Designing a nanobody against a Hymenobacter PemK/MazF toxin

This site asks a binder to handle two kinds of chemistry at once: nonpolar side chains that favor burial, and nearby glutamines and acidic loop residues that need polar partners when they give up water. The target is a type II toxin-antitoxin system PemK/MazF family toxin from Hymenobacter sp. CCM 8763. Nothing here is tested at the bench, so all structures and binding effects are computed.

Target sequence: MVVGTLVRSPVPDTTPPKFKFWVIIGFADEGAEMGVVYLNTQPNAFIQRNPVLAALQMPVRHDARNLVDYDCYADCTELKRKSTAAIQQQLADEPAFVRGILEPAELAVLQAALRTSPKISPRDKKRFGIW

Starting nanobody: QVQLQESGGGLVQAGGSLKLSCTASGLTSSIKRMGWFRQIARKKREFVASILTIVGLTNYLDSVKGRFIISRDDAKNTLYLQMNSLKPEDTAVYYCAASRKVKGYSNPEKYDYWGQGTQVTVSS

Backbone model:
Amino acid sequence: MVVGTLVRSPVPDTTPPKFKFWVIIGFADEGAEMGVVYLNTQPNAFIQRNPVLAALQMPVRHDARNLVDYDCYADCTELKRKSTAAIQQQLADEPAFVRGILEPAELAVLQAALRTSPKISPRDKKRFGIW
Amino acid sequence: QVQLQESGGGLVQAGGSLKLSCTASGLTSSIKRMGWFRQIARKKREFVASILTIVGLTNYLDSVKGRFIISRDDAKNTLYLQMNSLKPEDTAVYYCAASRKVKGYSNPEKYDYWGQGTQVTVSS
């Protein structure tokens, strides 16, 4: 349930906050920080123009599991950080935000892509267990 | 304002198994981590295992890894410790504890709420 858990929740990355799908990839600092990957329906234009970054957009398909509501791409160019305490509170208040868990093979694809990203420092890869 | 109550302790032969339970009641939504500690007379409480609520990240004392399994049933607000391959050195009073914090999982001073303890005795 911990690593590979897929969540749909409001995120503060936009104003106003928008719902996004994201996957837990790892934890740092005794579990106080979590590293996650955001999902998008389409990569942005900057990513599409860069073949290295475009290759790090990993499909997450809609299927009978209903982990996502539509076909998505996991943006494995970046690892976003979240406060574990804040997410624990949010999910305690809104348990339905948890959609399920990726299969081990699906998670491994995301982890492999993240290991190669030029936008994630070696230190952060090590800290979140994707080095 | 969280109350913890343990159960499941007892006497068991070495190599045997026990499952401890801890039911939480009160204002449990503030709890970020739960754990098990154990204490032998005249010694400091020893960390055994912990679990983050909701996300379920676990930590274990090295000497119990692979033998003990911590888990939680969110619907019942109940924490479990499955203890397998028990040894005489596992004999102790086992305490359930809960924390409003994520960090400090092995430090008893970081836990806000404690149960009364349940005796586990492992005979050789």
């Amino acid at each position: 349930m911990v690593v590979g858990t897929l969540v749909r929740s409001p995120v503060p990355d936009t104003t106003p906050p928008k719902f996004k799908f994201w996957v837990i990839i790892g934890f740092a600092d005794e579990g106080a920080e979590m590293g996650v990957v955001y999902l998008n329906t389409q990569p942005n234009a900057f990513i599409q123009r860069n073949p290295v970054l475009a290759a790090l957009q990993m499909p997450v398909r809609h299927d009978a599991r209903n982990l996502v509501d539509y076909d998505c791409y996991a943006d494995c160019t970046e690892l976003k950080r979240k406060s574990t305490a804040a997410i624990q509170q949010q999910l305690a208040d809104e348990p339905a935000f948890v959609r399920g868990i990726l299969e081990p093979a699906e998670l491994a694809v995301l982890q492999a892509a993240l290991r190669t990203s030029p936008k994630i420092s070696p230190r952060d890869k090590k800290r979140f267990g994707i080095w | 304002q969280v109350q913890l109550q343990e159960s499941g302790g007892g006497l068991v032969q070495a190599g045997g198994s026990l499952k401890l339970s801890c039911t939480a009641s009160g204002l449990t939504s503030s709890i970020k981590r739960m754990g098990w500690f154990r204490q032998i007379a005249r010694k400091k409480r020893e960390f055994v295992a912990s679990i983050l609520t909701i996300v379920g990240l676990t930590n274990y004392l090295d000497s119990v890894k692979g033998r003990f399994i911590i888990s939680r049933d969110d619907a019942k607000n109940t924490l479990y410790l499955q203890m397998n391959s028990l040894k005489p050195e596992d004999t102790a009073v086992y305490y359930c504890a809960a924390s409003r914090k994520v960090k400090g999982y092995s430090n008893p001073e970081k836990y806000d709420y404690w149960g009364q303890g349940t005796q586990v005795t492992v005979s050789s």

Numbering runs sequentially along each chain and follows no antibody scheme. All mutations are in the nanobody, and each variant is built on and compared with the running best, initially the starting design.

The first variant is p.Gly56Val, in CDR2, where glycine only grazes the target's Val2. The result is a predicted loss. No reliable binding mode emerges, perhaps because the loop, as arranged here, cannot accommodate a branched side chain.

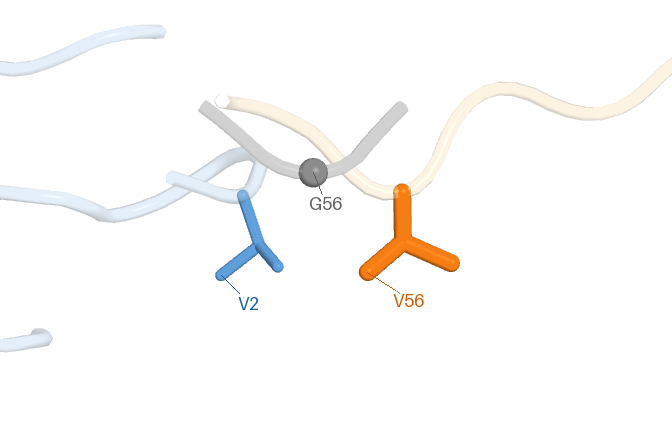
p.Gly56Val beside the target's Val2, with the old side chain gray, the new one orange and target residues blue. The close-ups each come from a single predicted structure, whose polar contacts are dashed; only those that persist from model to model count as bonds in the text.

Next, p.Thr53Val replaces a CDR2 threonine that hydrogen-bonds to the target's Gln88 through both backbone and side chain. This is expected to hurt. The complex becomes uncertain; valine keeps the shape but lacks the hydroxyl, which may matter in this background.

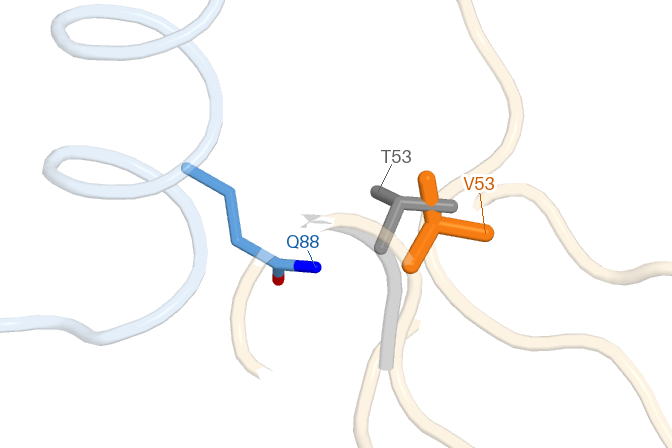
p.Thr53Val with the target's Gln88.

Another variant pairs p.Leu52Ile with p.Tyr105Met. Leu52 rests against the target's Gln88, and Tyr105, in CDR3, against its Glu30. Together they are predicted to diminish binding. With no dependable structure, the cost cannot be assigned to either.

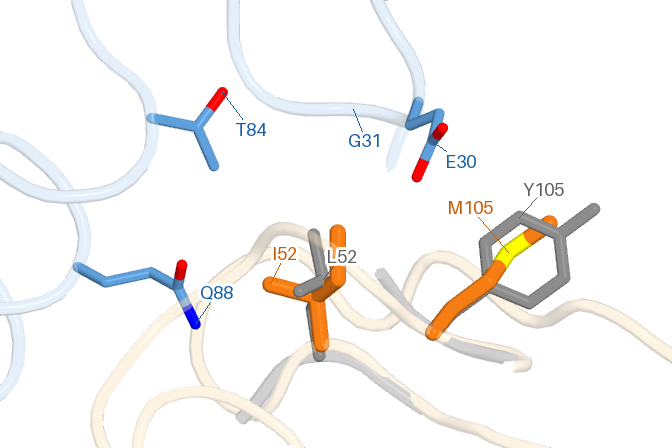
p.Leu52Ile and p.Tyr105Met, overlaid on the earlier pose, near target Glu30 and Gln88.

The set p.Ile54Phe, p.Leu57Gly and p.Lys103Pro alters residues touching, respectively, the target's Leu91 and Ala92, its Val2 and Phe27, and its Asp29, Glu30 and Ala32. A loss is predicted. The nanobody's placement is unresolved, though removing the leucine side chain and the lysine's salt bridge to Asp29 could both contribute.

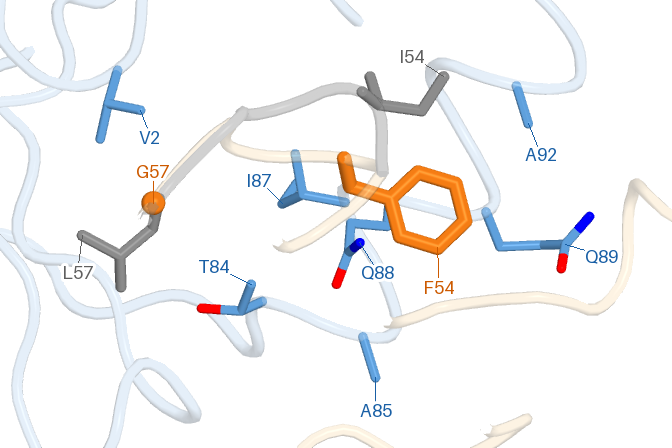
p.Ile54Phe and p.Leu57Gly, overlaid on the earlier pose, with target residues including Val2, Gln88 and Ala92.

Within CDR2, p.Thr53Val and p.Ile54Phe are tried with p.Leu57Tyr, again changing the contacts to the target's Gln88, Leu91, Ala92, Val2 and Phe27. The combination is a predicted gain and becomes the running best. Val53 keeps the backbone bond to Gln88, while Phe54 covers Leu91 and Ala92 and adds a main-chain bond to the target's Met1. Tyr57 lies across target Phe27, Glu30 and Gly31. Elsewhere, the nanobody's Leu52 reaches Gly31, its Val102 leaves it, and its Lys32 loses a bond to target Gln89. Broader aromatic packing may outweigh the lost bonds, but no single mutation can take the credit.

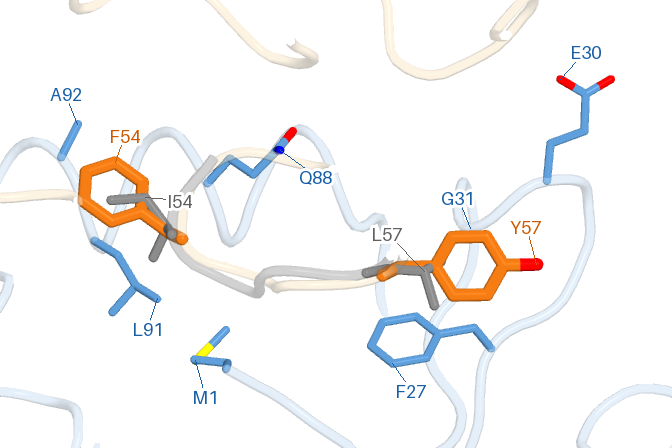
p.Ile54Phe and p.Leu57Tyr with target Met1, Phe27, Glu30, Gly31, Gln88, Leu91 and Ala92.

The next variant combines p.Ser29Thr, p.Arg33Leu and p.Lys103Leu. Ser29, in CDR1, brushes the target's Gln89, Arg33 bonds to its Glu30 backbone, and Lys103 pairs with its Asp29. Predicted binding falls sharply. No trustworthy arrangement is found, plausibly because two positive charges vanish beside an acidic loop.

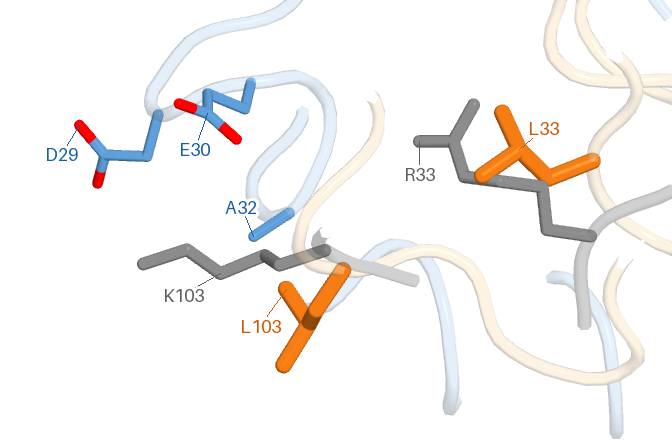
p.Lys103Leu and p.Arg33Leu with target Asp29, Glu30 and Ala32.

With p.Leu52Tyr, p.Val55Thr and p.Tyr105Ala, the residues replaced sit against the target's Gly31, Phe27 and Glu30, respectively. These are expected to hurt considerably. The pose is uncertain, leaving crowding at 52, polarity at 55 and lost packing at 105 as possible causes.

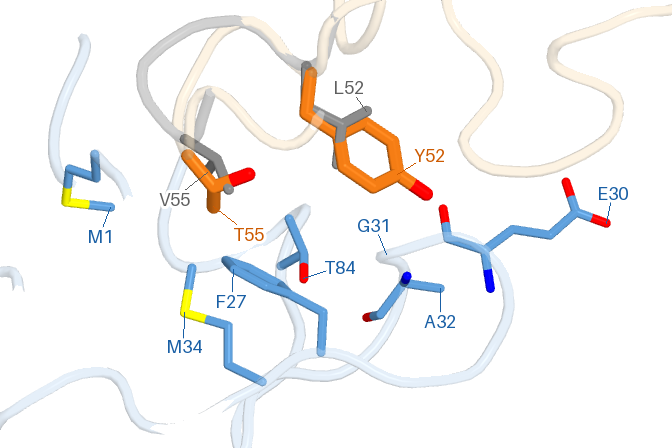
p.Val55Thr and p.Leu52Tyr, overlaid on the earlier pose, with target residues including Phe27 and Gly31.

The pair p.Ser29Ile and p.Val53Leu enlarges the serine skimming the target's Gln89 and the valine whose backbone bonds to its Gln88. A large predicted loss follows. There are no reliable contacts to explain it, though either site may lack room.

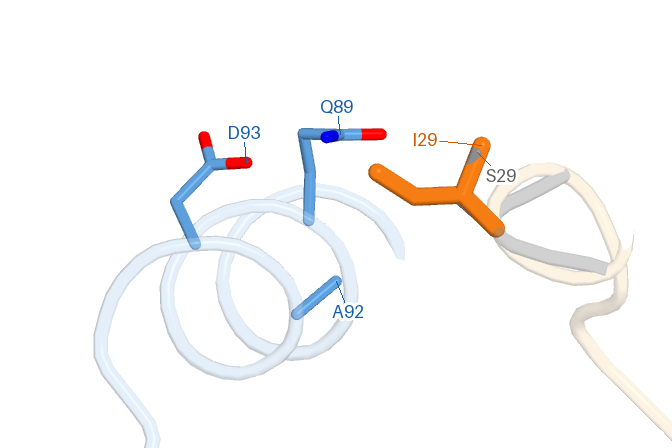
p.Ser29Ile, overlaid on the earlier pose, near target Gln89, Ala92 and Asp93.

In CDR1, p.Ile31Leu accompanies p.Lys32Arg. Ile31 has no lasting target contact, whereas Lys32 leans on the target's Ala85 and Gln88 and bonds to Gln88 through its backbone. The pair is predicted to boost binding and is carried forward. Arg32 keeps those contacts and restores the bond to target Gln89, while Leu31 stays off the interface. The arginine's reach and hydrogen-bond donors are a likely explanation, although its effect is not isolated.

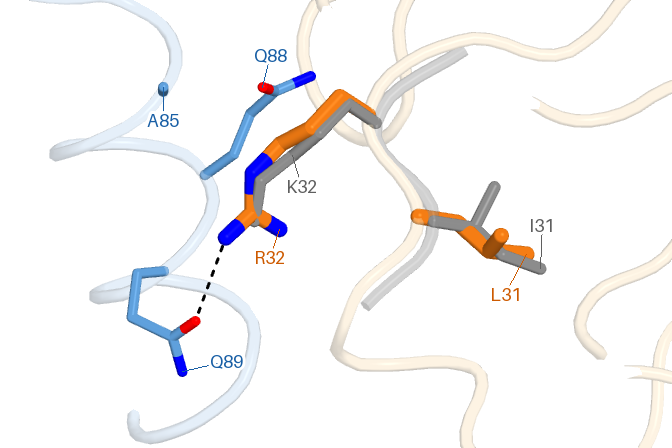
p.Lys32Arg and p.Ile31Leu with target Ala85, Gln88 and Gln89.

Then p.Arg32Gly removes the side chain spanning the target's Ala85, Gln88 and Gln89. The predicted loss is large. The complex is no longer well defined, suggesting that this side chain anchors CDR1 to the helix.

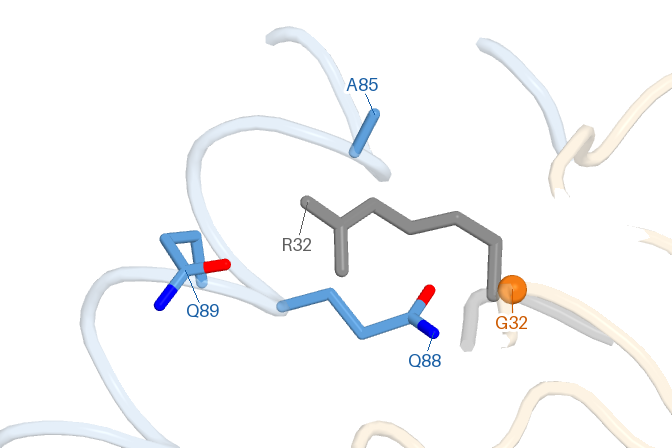
p.Arg32Gly with target Ala85, Gln88 and Gln89.

Now p.Gly56Val is tried again, at a glycine that has acquired a main-chain bond to the target's Met1. It is expected to help greatly and becomes the running best. Val56 keeps that bond and nestles against target Val2, though the nanobody's Arg33 releases the Glu30 backbone. The remodelled CDR2 probably now positions valine for nonpolar packing, which would explain how one mutation has opposite effects in two backgrounds.

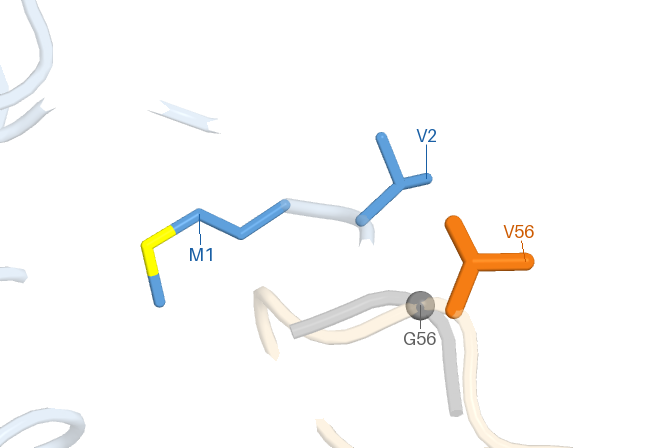
p.Gly56Val with target Met1 and Val2.

Next door, p.Val55Ala trims a residue lying against the target's Phe27. This is predicted to diminish binding. Ala55 still touches Phe27, and the nanobody's Arg33 and Val102 regain their contacts with target Glu30 and Gly31. The contacts alone do not explain the loss; alanine may simply bury less nonpolar surface.

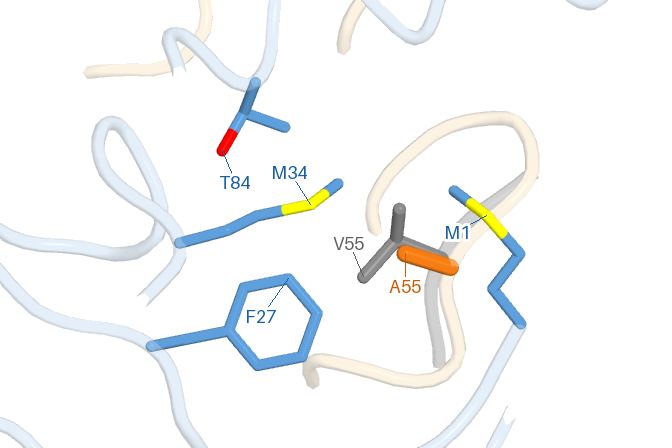
p.Val55Ala with target Met1, Phe27, Met34 and Thr84.

A further variant joins p.Val53Ile, p.Tyr57Lys and p.Tyr105Val. Val53 bonds to the target's Gln88, Tyr57 covers its Phe27, Glu30 and Gly31, and Tyr105 also meets Glu30. The outcome is a large predicted loss. No convincing complex forms, possibly because both rings beside Glu30 are gone, though the change at 53 may contribute.

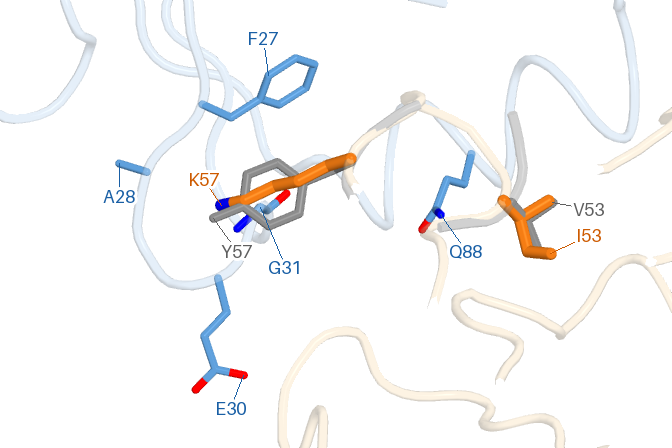
p.Tyr57Lys and p.Val53Ile, overlaid on the earlier pose, with target residues including Phe27, Glu30 and Gln88.

In CDR3, p.Lys103Arg replaces the lysine that touches the target's Asp29, Glu30 and Ala32 and forms a salt bridge with Asp29. Predicted binding is essentially unchanged, so lysine stays. Arg103 keeps the bridge and the Ala32 contact but leaves Glu30, while the nanobody's Tyr105 gains a backbone bond to Glu30 and its Val102 touches target Gly31. Either long cation appears to serve.

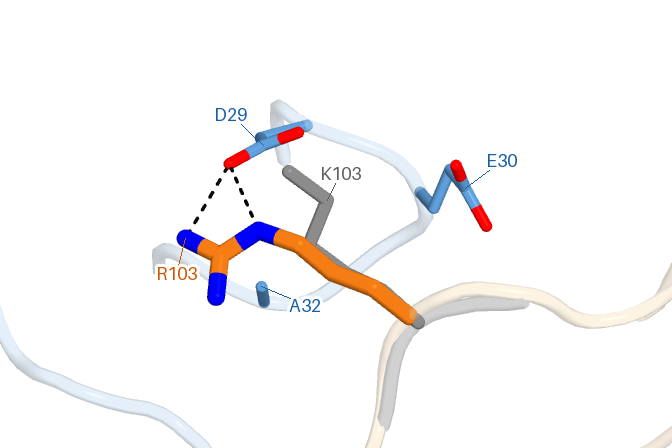
p.Lys103Arg with target Asp29, Glu30 and Ala32.

At the same position, p.Lys103Gly deletes the side chain paired with the target's Asp29. This is expected to hurt badly. Gly103 makes only glancing contact with target Glu30, so lost charge pairing and packing are the likely cost, perhaps along with a floppier loop.

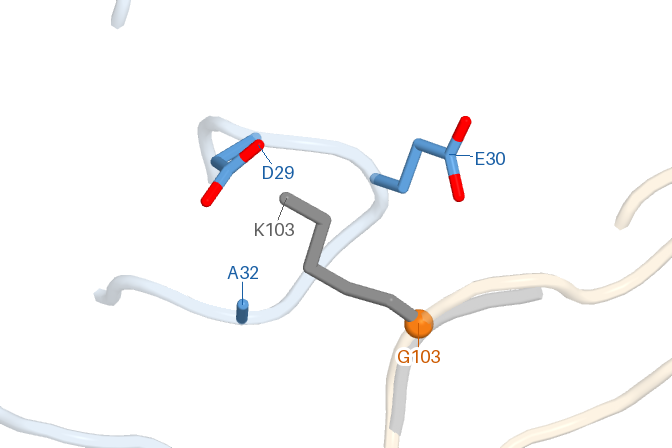
p.Lys103Gly with target Asp29, Glu30 and Ala32.

The best design overall carries p.Ile31Leu, p.Lys32Arg, p.Thr53Val, p.Ile54Phe, p.Gly56Val and p.Leu57Tyr. It is a large predicted gain over the start, with a confidently modelled interface.

Final nanobody: QVQLQESGGGLVQAGGSLKLSCTASGLTSSLRRMGWFRQIARKKREFVASILVFVVYTNYLDSVKGRFIISRDDAKNTLYLQMNSLKPEDTAVYYCAASRKVKGYSNPEKYDYWGQGTQVTVSS

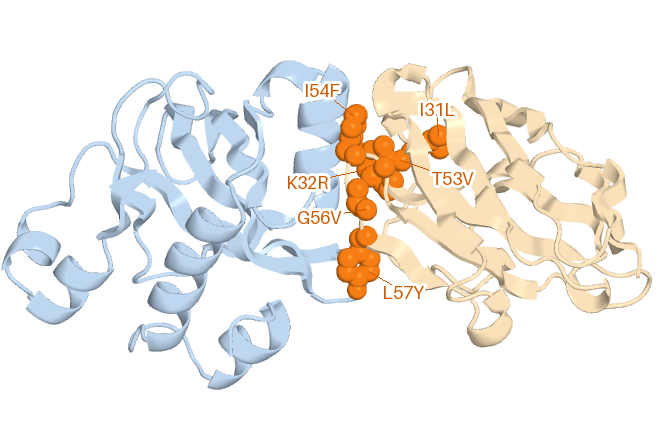
The final complex, with the target pale blue, the nanobody pale orange and side chains that differ from the start as orange spheres.

For this target, the predictions favor a largely nonpolar CDR2 supported by long, basic side chains in CDR1 and CDR3. Arginine at nanobody position 32 suits the target's Ala85, Gln88 and Gln89, and lysine or arginine at 103 suits its Asp29. The favored CDR2 has Val53 bonded through its backbone to target Gln88, Phe54 over Leu91 and Ala92, Val55 against Phe27, and Tyr57 across Phe27, Glu30 and Gly31. Valine at 56 is favored against target Val2 in that remodelled loop, where the backbone bonds to Met1, but not in the starting one. The predictions disfavor glycine at 32 or 103, alanine at 55, and removing the hydroxyl at 53 alone. Replacing Leu52 or Tyr105, or enlarging Ser29 or Val53, also looks risky, although that evidence comes only from combined mutations.